Shaping a minibinder against a phenylacetic acid degradation protein

The target is a phenylacetic acid degradation protein from Bacillaceae, possibly a single domain of the full protein. The binding site spans its N-terminal helix, the following loop and short helix, a stretch of strand and a helix from farther along the chain. It mixes exposed hydrophobic side chains with charged ones.

The target sequence is: MSIDDLKKQLEQRNSFDRKIGVQINQFEEGNNVLELPVTPYLLNPINTVHGGVYAVLLDTVMGITARTFTDCSLVTVNLNINYLEPTQEGEKMVAKANIIRHGSSLVTAEGEVRDSTGKLLAKATGTFKIMN

The starting binder, a helical miniprotein of 85 residues, is: YPAFSDEEIEELLEIVEEYNPENAELARAILEFIRPAGDPELLAQFAIFLDFAANNDDENFDAVFDIFVDFFLDALERIERRRNQ

Structure prediction before any mutation:
């Protein structure tokens, strides 16, 4: 496969996460960082980032971080988000997660979204069921 | 960064291929450009992606792969620029 054919096939992928612009910044065992540049597509009618975008970003970063340490599938049981600051076009959102607890059947995680200056935009906790 | 042997990377690709042959074909194509590029950090990041993909044989595999697409596109463009200089 040529590099041009490969790039073309990759460019045609169209999942929801890619469509909204989620990108991996860092992917290490237990230390994953996602980025999301704020484009007009992500804005609500009052020109701030839609609350659902934060939810996708936080669920994804917690999920991939928890999956780094387990061979089992995970299912989101709940996700509780506090939206702390609005975000506008031209900003970049940076998401990180920490695993609070690994149980035999449940994983508890926390996540946060900050802008490029370090300002906290949203904070969340999540519970994931280990499907074994 | 983790040290995955060439054998370990191939084993991971074979696991991914069993569950998602289309994504495995793309991953193999990416590796064919990354490995000769001489970038150990990039290769390590690719191997970590494969380890995650091979251990996640269901639900959001396509979505996880797609998070890395723009990362890999940027890497391929850098590799292409170096060849043309």
């Amino acid at each position: 496969m040529s590099i041009d054919d490969l790039k073309k096939q990759l460019e045609q992928r169209n999942s929801f996460d890619r469509k909204i612009g989620v990108q991996i910044n860092q992917f290490e065992e237990g230390n994953n960082v996602l980025e999301l540049p704020v484009t007009p597509y992500l804005l609500n009618p009052i020109n701030t980032v839609h609350g659902g975008v934060y939810a996708v970003l936080l669920d994804t970063v917690m999920g991939i971080t928890a999956r780094t340490f387990t061979d089992c599938s995970l299912v989101t049981v709940n996700l509780n988000i506090n939206y702390l600051e609005p975000t506008q076009e031209g900003e970049k959102m940076v998401a990180k997660a920490n695993i609070i607890r690994h149980g035999s059947s449940l994983v508890t995680a926390e996540g946060e979204v900050r802008d490029s200056t370090g300002k906290l935009l949203a904070k969340a906790t999540g519970t994931f069921k280990i499907m074994n | 960064y983790p040290a995955f042997s060439d054998e370990e990377i191939e084993e991971l690709l074979e696991i991914v291929e069993e569950y998602n042959p289309e994504n495995a074909e793309l991953a193999r194509a990416i590796l064919e450009f990354i490995r000769p590029a001489g970038d150990p950090e990039l290769l390590a990041q690719f191997a970590i992606f494969l380890d995650f993909a091979a251990n996640n044989d269901d639900e959001n595999f396509d979505a996880v792969f797609d998070i890395f697409v723009d990362f890999f596109l940027d890497a391929l463009e850098r590799i292409e620029r170096r060849r043309n200089q």

At the outset, the binder's second and fourth helices cover target I3, L6 and L10, while binder N23, D62 and D66 surround target R13. The third and fourth helices meet the strand at target F27. Each design below mutates the parent sequence, meaning the best binder found up to that point. All structures and effects described here come from computation, and none has been measured in an experiment.

The first design combines F52M, in the third helix, with V64Y, in the fourth, and is predicted to be advantageous. Binder F52 rests against target F27, I64 and R67, whereas the slimmer methionine keeps only I64. Position 64 trades a faint touch on target I64 for an equally faint one on R67. The contacts do not explain the gain, and neither mutation can be credited separately. Both enter the parent sequence.

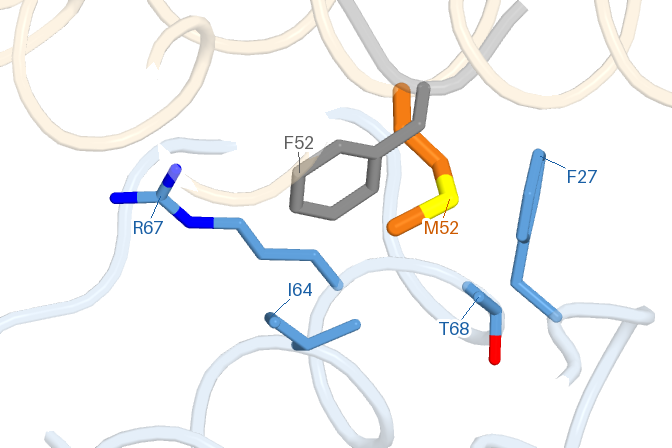
F52M beside target F27, I64, R67 and T68, with the old side chain in gray, the new one in orange and target residues in blue. The close-ups each come from a single predicted structure, whose polar contacts are dashed; the discussion ignores those that don't recur across predictions.

L26Y with A63Q is far inferior by the score. In the second helix, binder L26 lies along target Q9 and R13, while A63, in the fourth, only grazes target S15. The mutant cannot be placed on the target with confidence. Both replacements are larger and more polar, so crowding at either site is plausible. The parent sequence stays as it is.

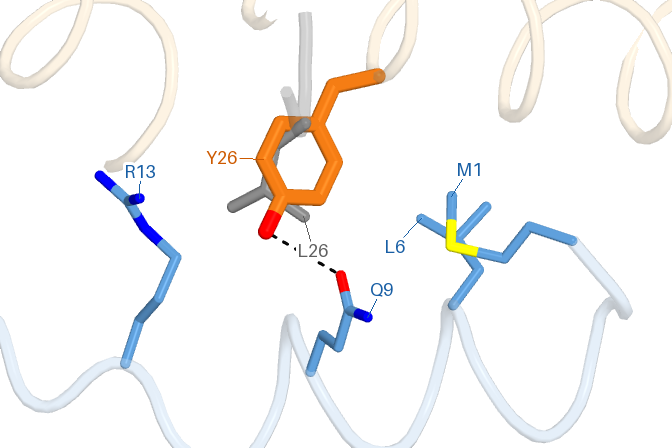
L26Y with target M1, L6, Q9 and R13.

F71S, alone in the fourth helix, is predicted to be severely damaging. The phenylalanine covers target I24 and F27, and with serine there is no reliable model of the complex. A small hydroxyl side chain probably leaves this hydrophobic part of the strand uncovered. The mutation is dropped.

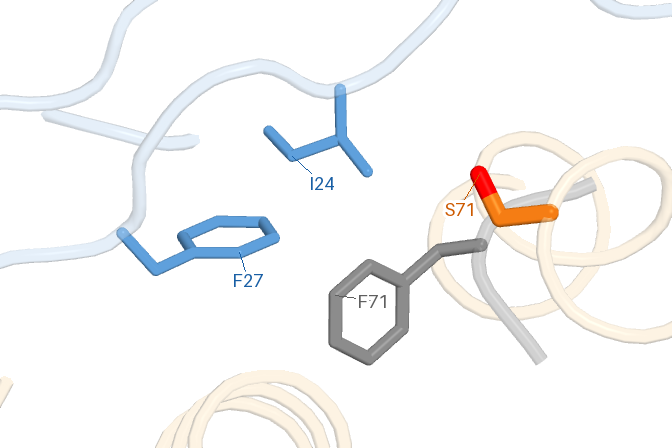
F71S next to target I24 and F27.

The next design, A63L, is inferior by the score and is also set aside. Where alanine brushes target S15, leucine reaches target I64, and binder D57 and N60 pick up contacts with target R67. However, binder M52 loses target I64, and binder L26 and A29 lose target R13 and M1, respectively. The added bulk may shift the binder enough to cost more than it brings.

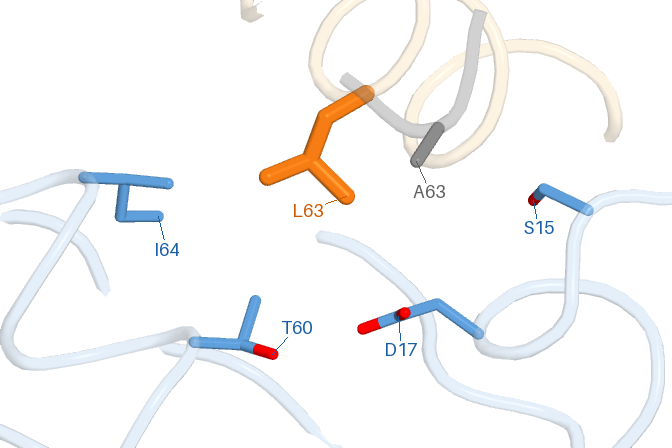
A63L among target S15, D17, T60 and I64.

Pairing I30D with F71Y is predicted to be highly damaging, and neither is kept. Binder I30, in the second helix, sits against target L6 and L10, and binder F71 against target I24 and F27. No dependable arrangement emerges for the mutant. Burying a carboxylate between leucines is the likelier problem, although the tyrosine's hydroxyl could contribute.

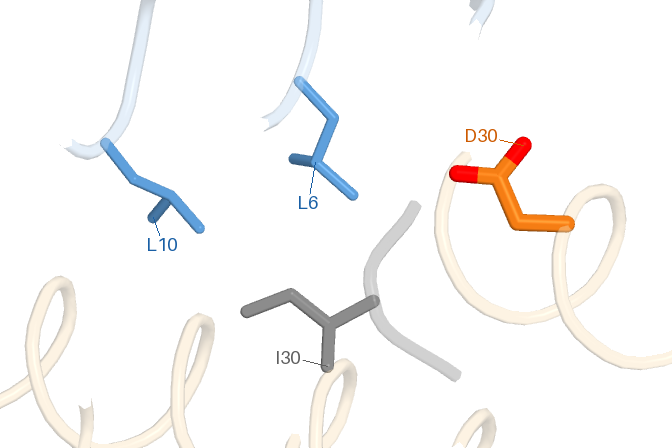
I30D near target L6 and L10, with the variant overlaid on the parent's pose.

I67L, in the fourth helix, is superior by the score. Isoleucine touches target T60, and leucine keeps that contact while extending to target D17. Elsewhere, binder N55 gains a backbone hydrogen bond to target R67, and binder M52 leaves target I64. Moving the side chain's branch outward may improve the fit, and leucine also generally suits a helix better. The parent sequence now carries L67.

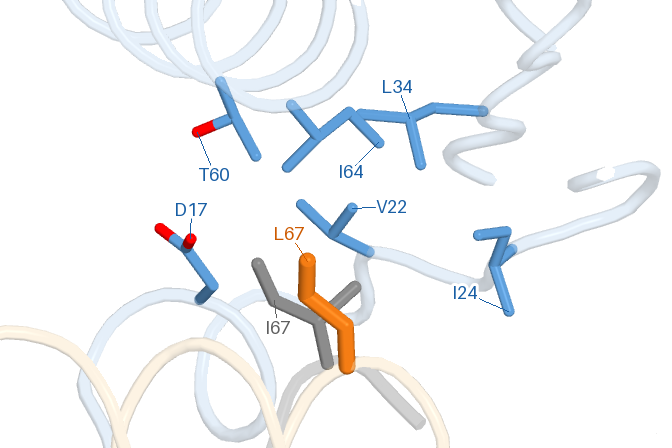
I67L with target D17, V22, I24, L34, T60 and I64.

A design carrying A29L, I48Y, D57L and V69D is much inferior by the score. In the parent, binder A29 meets target M1 and L6, binder I48 meets target F27, and the binder's loop residue D57 skims target R67 and S73. Binder V69 nestles among target L10, R13 and R18. The mutant's placement is uncertain. Aspartate might seem suited to those arginines, but it would also put charge against a leucine. That is one possible cause among the four mutations, all of which are discarded.

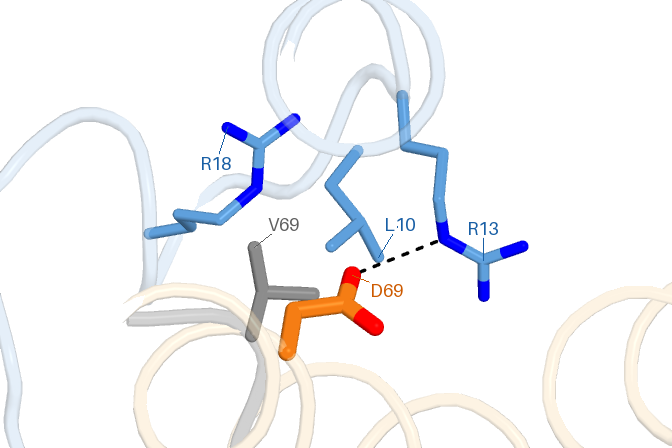
V69D beside target L10, R13 and R18.

Together, Q45K, I48Y, F65Y and D66Q are predicted to be strongly damaging. Binder Q45 and I48 both lean on target F27, and binder F65 on target L10 and R13. Binder D66 forms a salt bridge with target R13 and hydrogen bonds to the backbone and side chain of target S15. The mutant yields no trustworthy complex. Removing the charge from that polar network is a reasonable suspect, but its effect is not isolated. The parent sequence is unchanged.

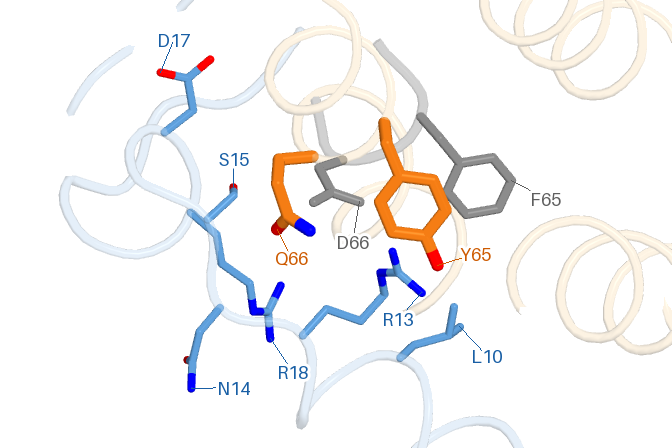
D66Q and F65Y with target L10, R13, N14, S15, D17 and R18.

The combination of L26I, Q45V, Y64R and L76I is far inferior by the score and is not carried forward. Binder L26 normally contacts target Q9 and R13, and binder L76 fits against target I3, L6 and K7. Binder Q45 touches target F27, while binder Y64 just reaches target I64. With no clear placement for the mutant, its contacts are unknown. Three of the new residues branch next to the backbone, which may strain their helices as well as alter packing.

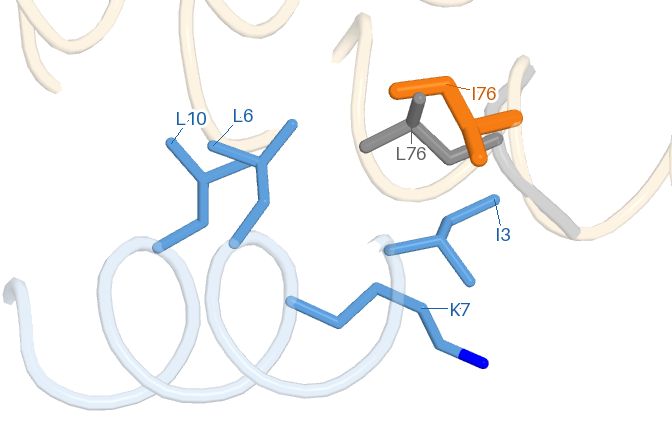
L76I near target I3, L6, K7 and L10, with the variant superimposed on the parent's pose.

For D6P with N20P, the predicted effect is very damaging, so both are left behind. Binder D6 lies in the first helix and N20 in a loop, and neither has a consistent contact with the target. Even so, the mutant cannot be positioned reliably. Proline restricts the backbone and lacks an amide hydrogen, so the harm may come through the binder's own fold.

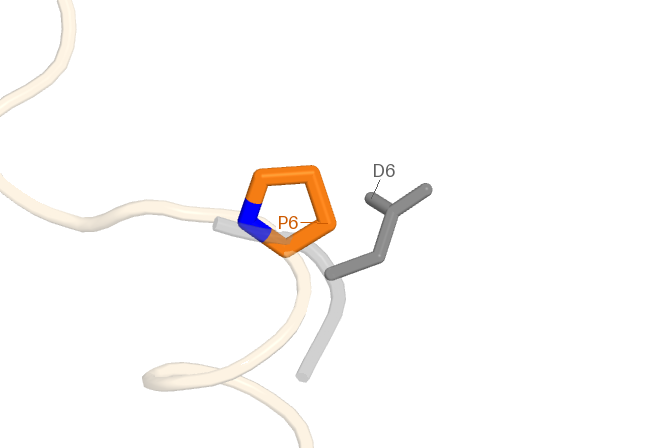
D6P overlaid on the parent's pose, with no target residue near enough to draw.

F68L, in the fourth helix, is much inferior by the score. Leucine still touches target I24 and F27, as phenylalanine does, and binder F49 and Y64 gain packing. But binder L26 loses target R13, binder N55 its hydrogen bond to target R67, and binder D66 its bond to the backbone of target S15. The smaller side chain may let the binder settle differently, loosening distant contacts. The parent retains F68.

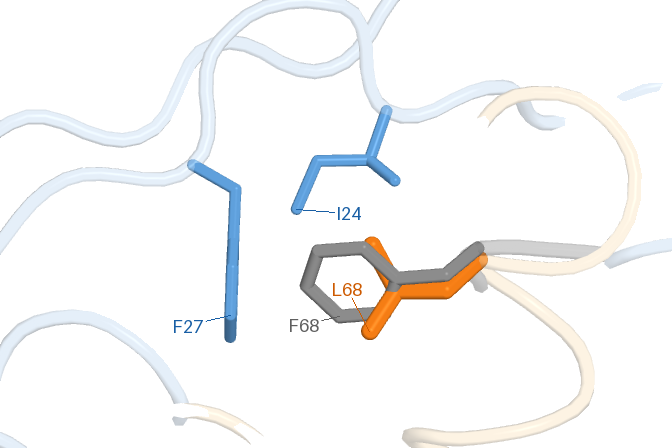
F68L against target I24 and F27.

Introducing A44R, Q45K, D51R and F71W is predicted to be advantageous. In the third helix, A44 and D51 have no lasting target contacts, but as arginines they form salt bridges with target E28 and E29, respectively. Binder K45 keeps the glutamine's contact with target F27, adds a hydrogen bond to its backbone and also pairs with target E28. Binder W71 stays on target F27, and binder F72 gains target L10. Matching positive charges to this acidic patch probably helps, even though binder E41 now lies near target E28, but the individual contributions are unresolved. All four mutations join the parent sequence.

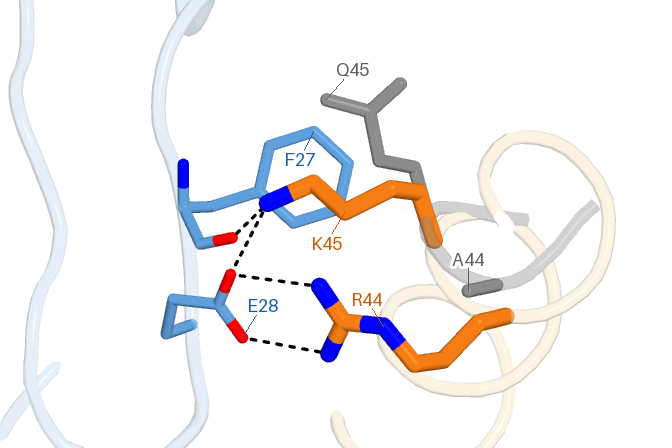
Q45K and A44R with target F27 and E28.

I48M, in the third helix, is inferior by the score. Isoleucine contacts target F27 and E28, and methionine stretches on to E29 as well. Its neighbors give up contacts, though: binder K45 loses its packing and hydrogen bond with target F27, and binder R51 no longer lies against target E29. The longer chain seems to disturb them, despite gains elsewhere around target R67. I48 stays.

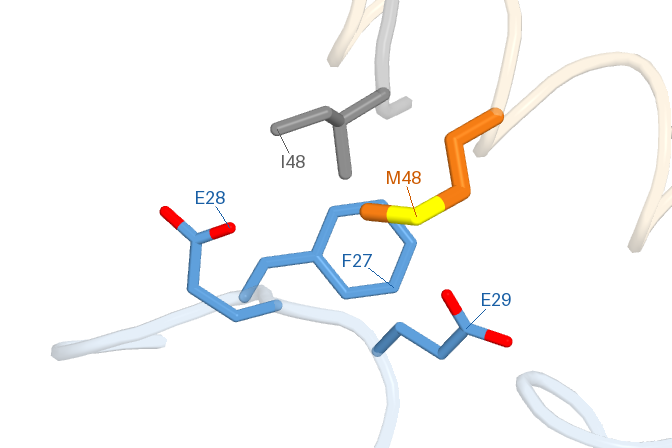
I48M beside target F27, E28 and E29.

L26M combined with F68L is predicted to be severely damaging. Binder M26 adds target L10 to the existing Q9 and R13 contacts, and binder L68 remains on target I24 and F27. Meanwhile binder K45, I48 and R51 lose packing along target F27, E28 and E29. Given its earlier result, F68L may account for much of the loss, and the methionine's own effect is unclear. Neither is adopted.

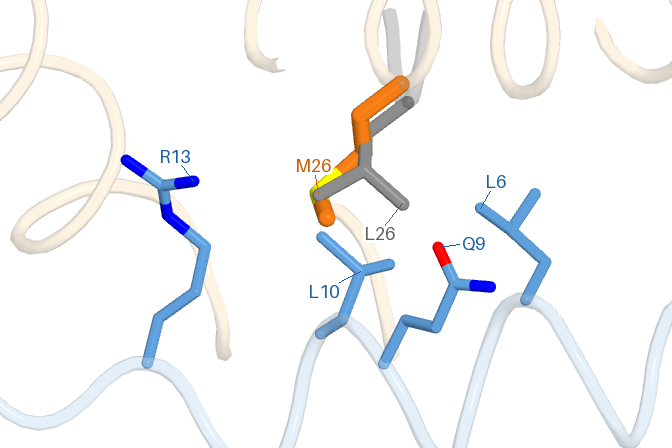
L26M with target L6, Q9, L10 and R13.

F68L alone, now in the updated parent sequence, is inferior by the score and is not kept. Leucine again preserves the contacts with target I24 and F27, but binder K45 and W71 slip off target F27, and binder F72 off target L10. New contacts from binder A29 and I48 apparently do not compensate. The aromatic ring may help hold the surrounding side chains in place.

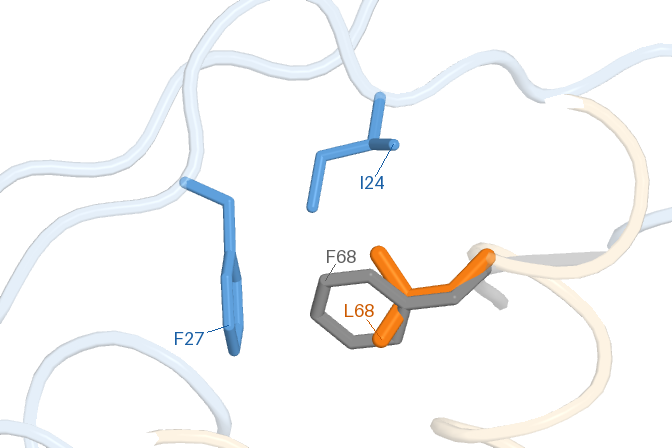
F68L shown with target I24 and F27.

F65I, in the fourth helix, is predicted to be damaging. Phenylalanine spans target L10 and R13, while isoleucine reaches only R13. The binder's second helix also changes partners: it gains contacts with target M1 and L10, but binder N23 loses its hydrogen bond to target R13, and binder L26 and A29 lose target Q9 and L6. The shorter side chain probably fills this space less well, and F65 is retained.

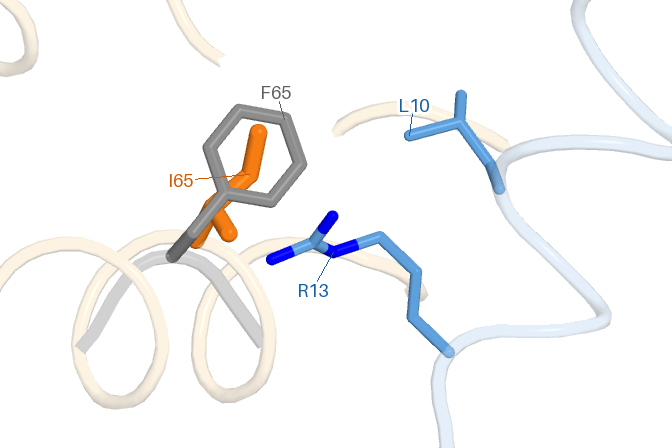
F65I next to target L10 and R13.

The best design overall carries A44R, Q45K, D51R, F52M, V64Y, I67L and F71W. It is far superior to the starting binder by the score, and its interface is predicted with confidence.

Its sequence is: YPAFSDEEIEELLEIVEEYNPENAELARAILEFIRPAGDPELLRKFAIFLRMAANNDDENFDAYFDLFVDWFLDALERIERRRNQ

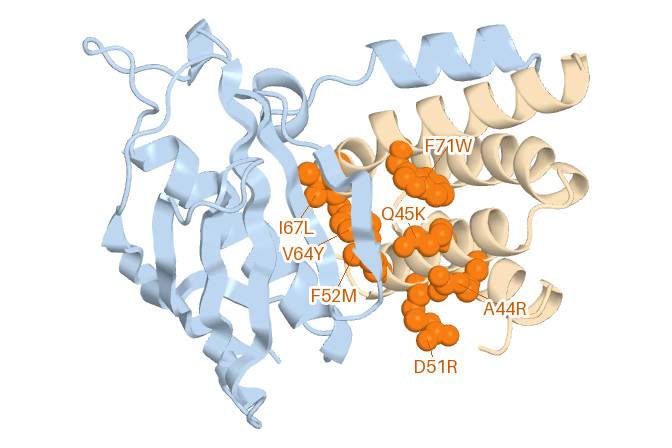
The whole final complex, with the target in pale blue, the binder in pale orange and side chains that differ from the start as orange spheres.

Against this target, the predictions favor hydrophobic cover of two patches. Binder I30, F33, F65, V69, L73 and L76 line the target's N-terminal helix, while binder I48, F68 and W71 gather around target F27. Single mutations favor phenylalanine over isoleucine at binder position 65 and over leucine at 68, and an aromatic ring over serine at 71. They also prefer leucine to isoleucine at 67, isoleucine to methionine at 48 and alanine to leucine at 63.

Around those patches, the favored design matches charges. Binder D58, D62, D66, D70 and E80 face the target's R67, R13, R18 and K7, and basic residues at binder positions 44, 45 and 51 face target E28 and E29. Designs with several mutations suggest, less firmly, avoiding aspartate at the hydrophobic binder positions 30 and 69, loss of the charge at 66, and prolines that could upset the fold. Above all, the predictions favor side chains that fit their own spot without displacing the contacts around them.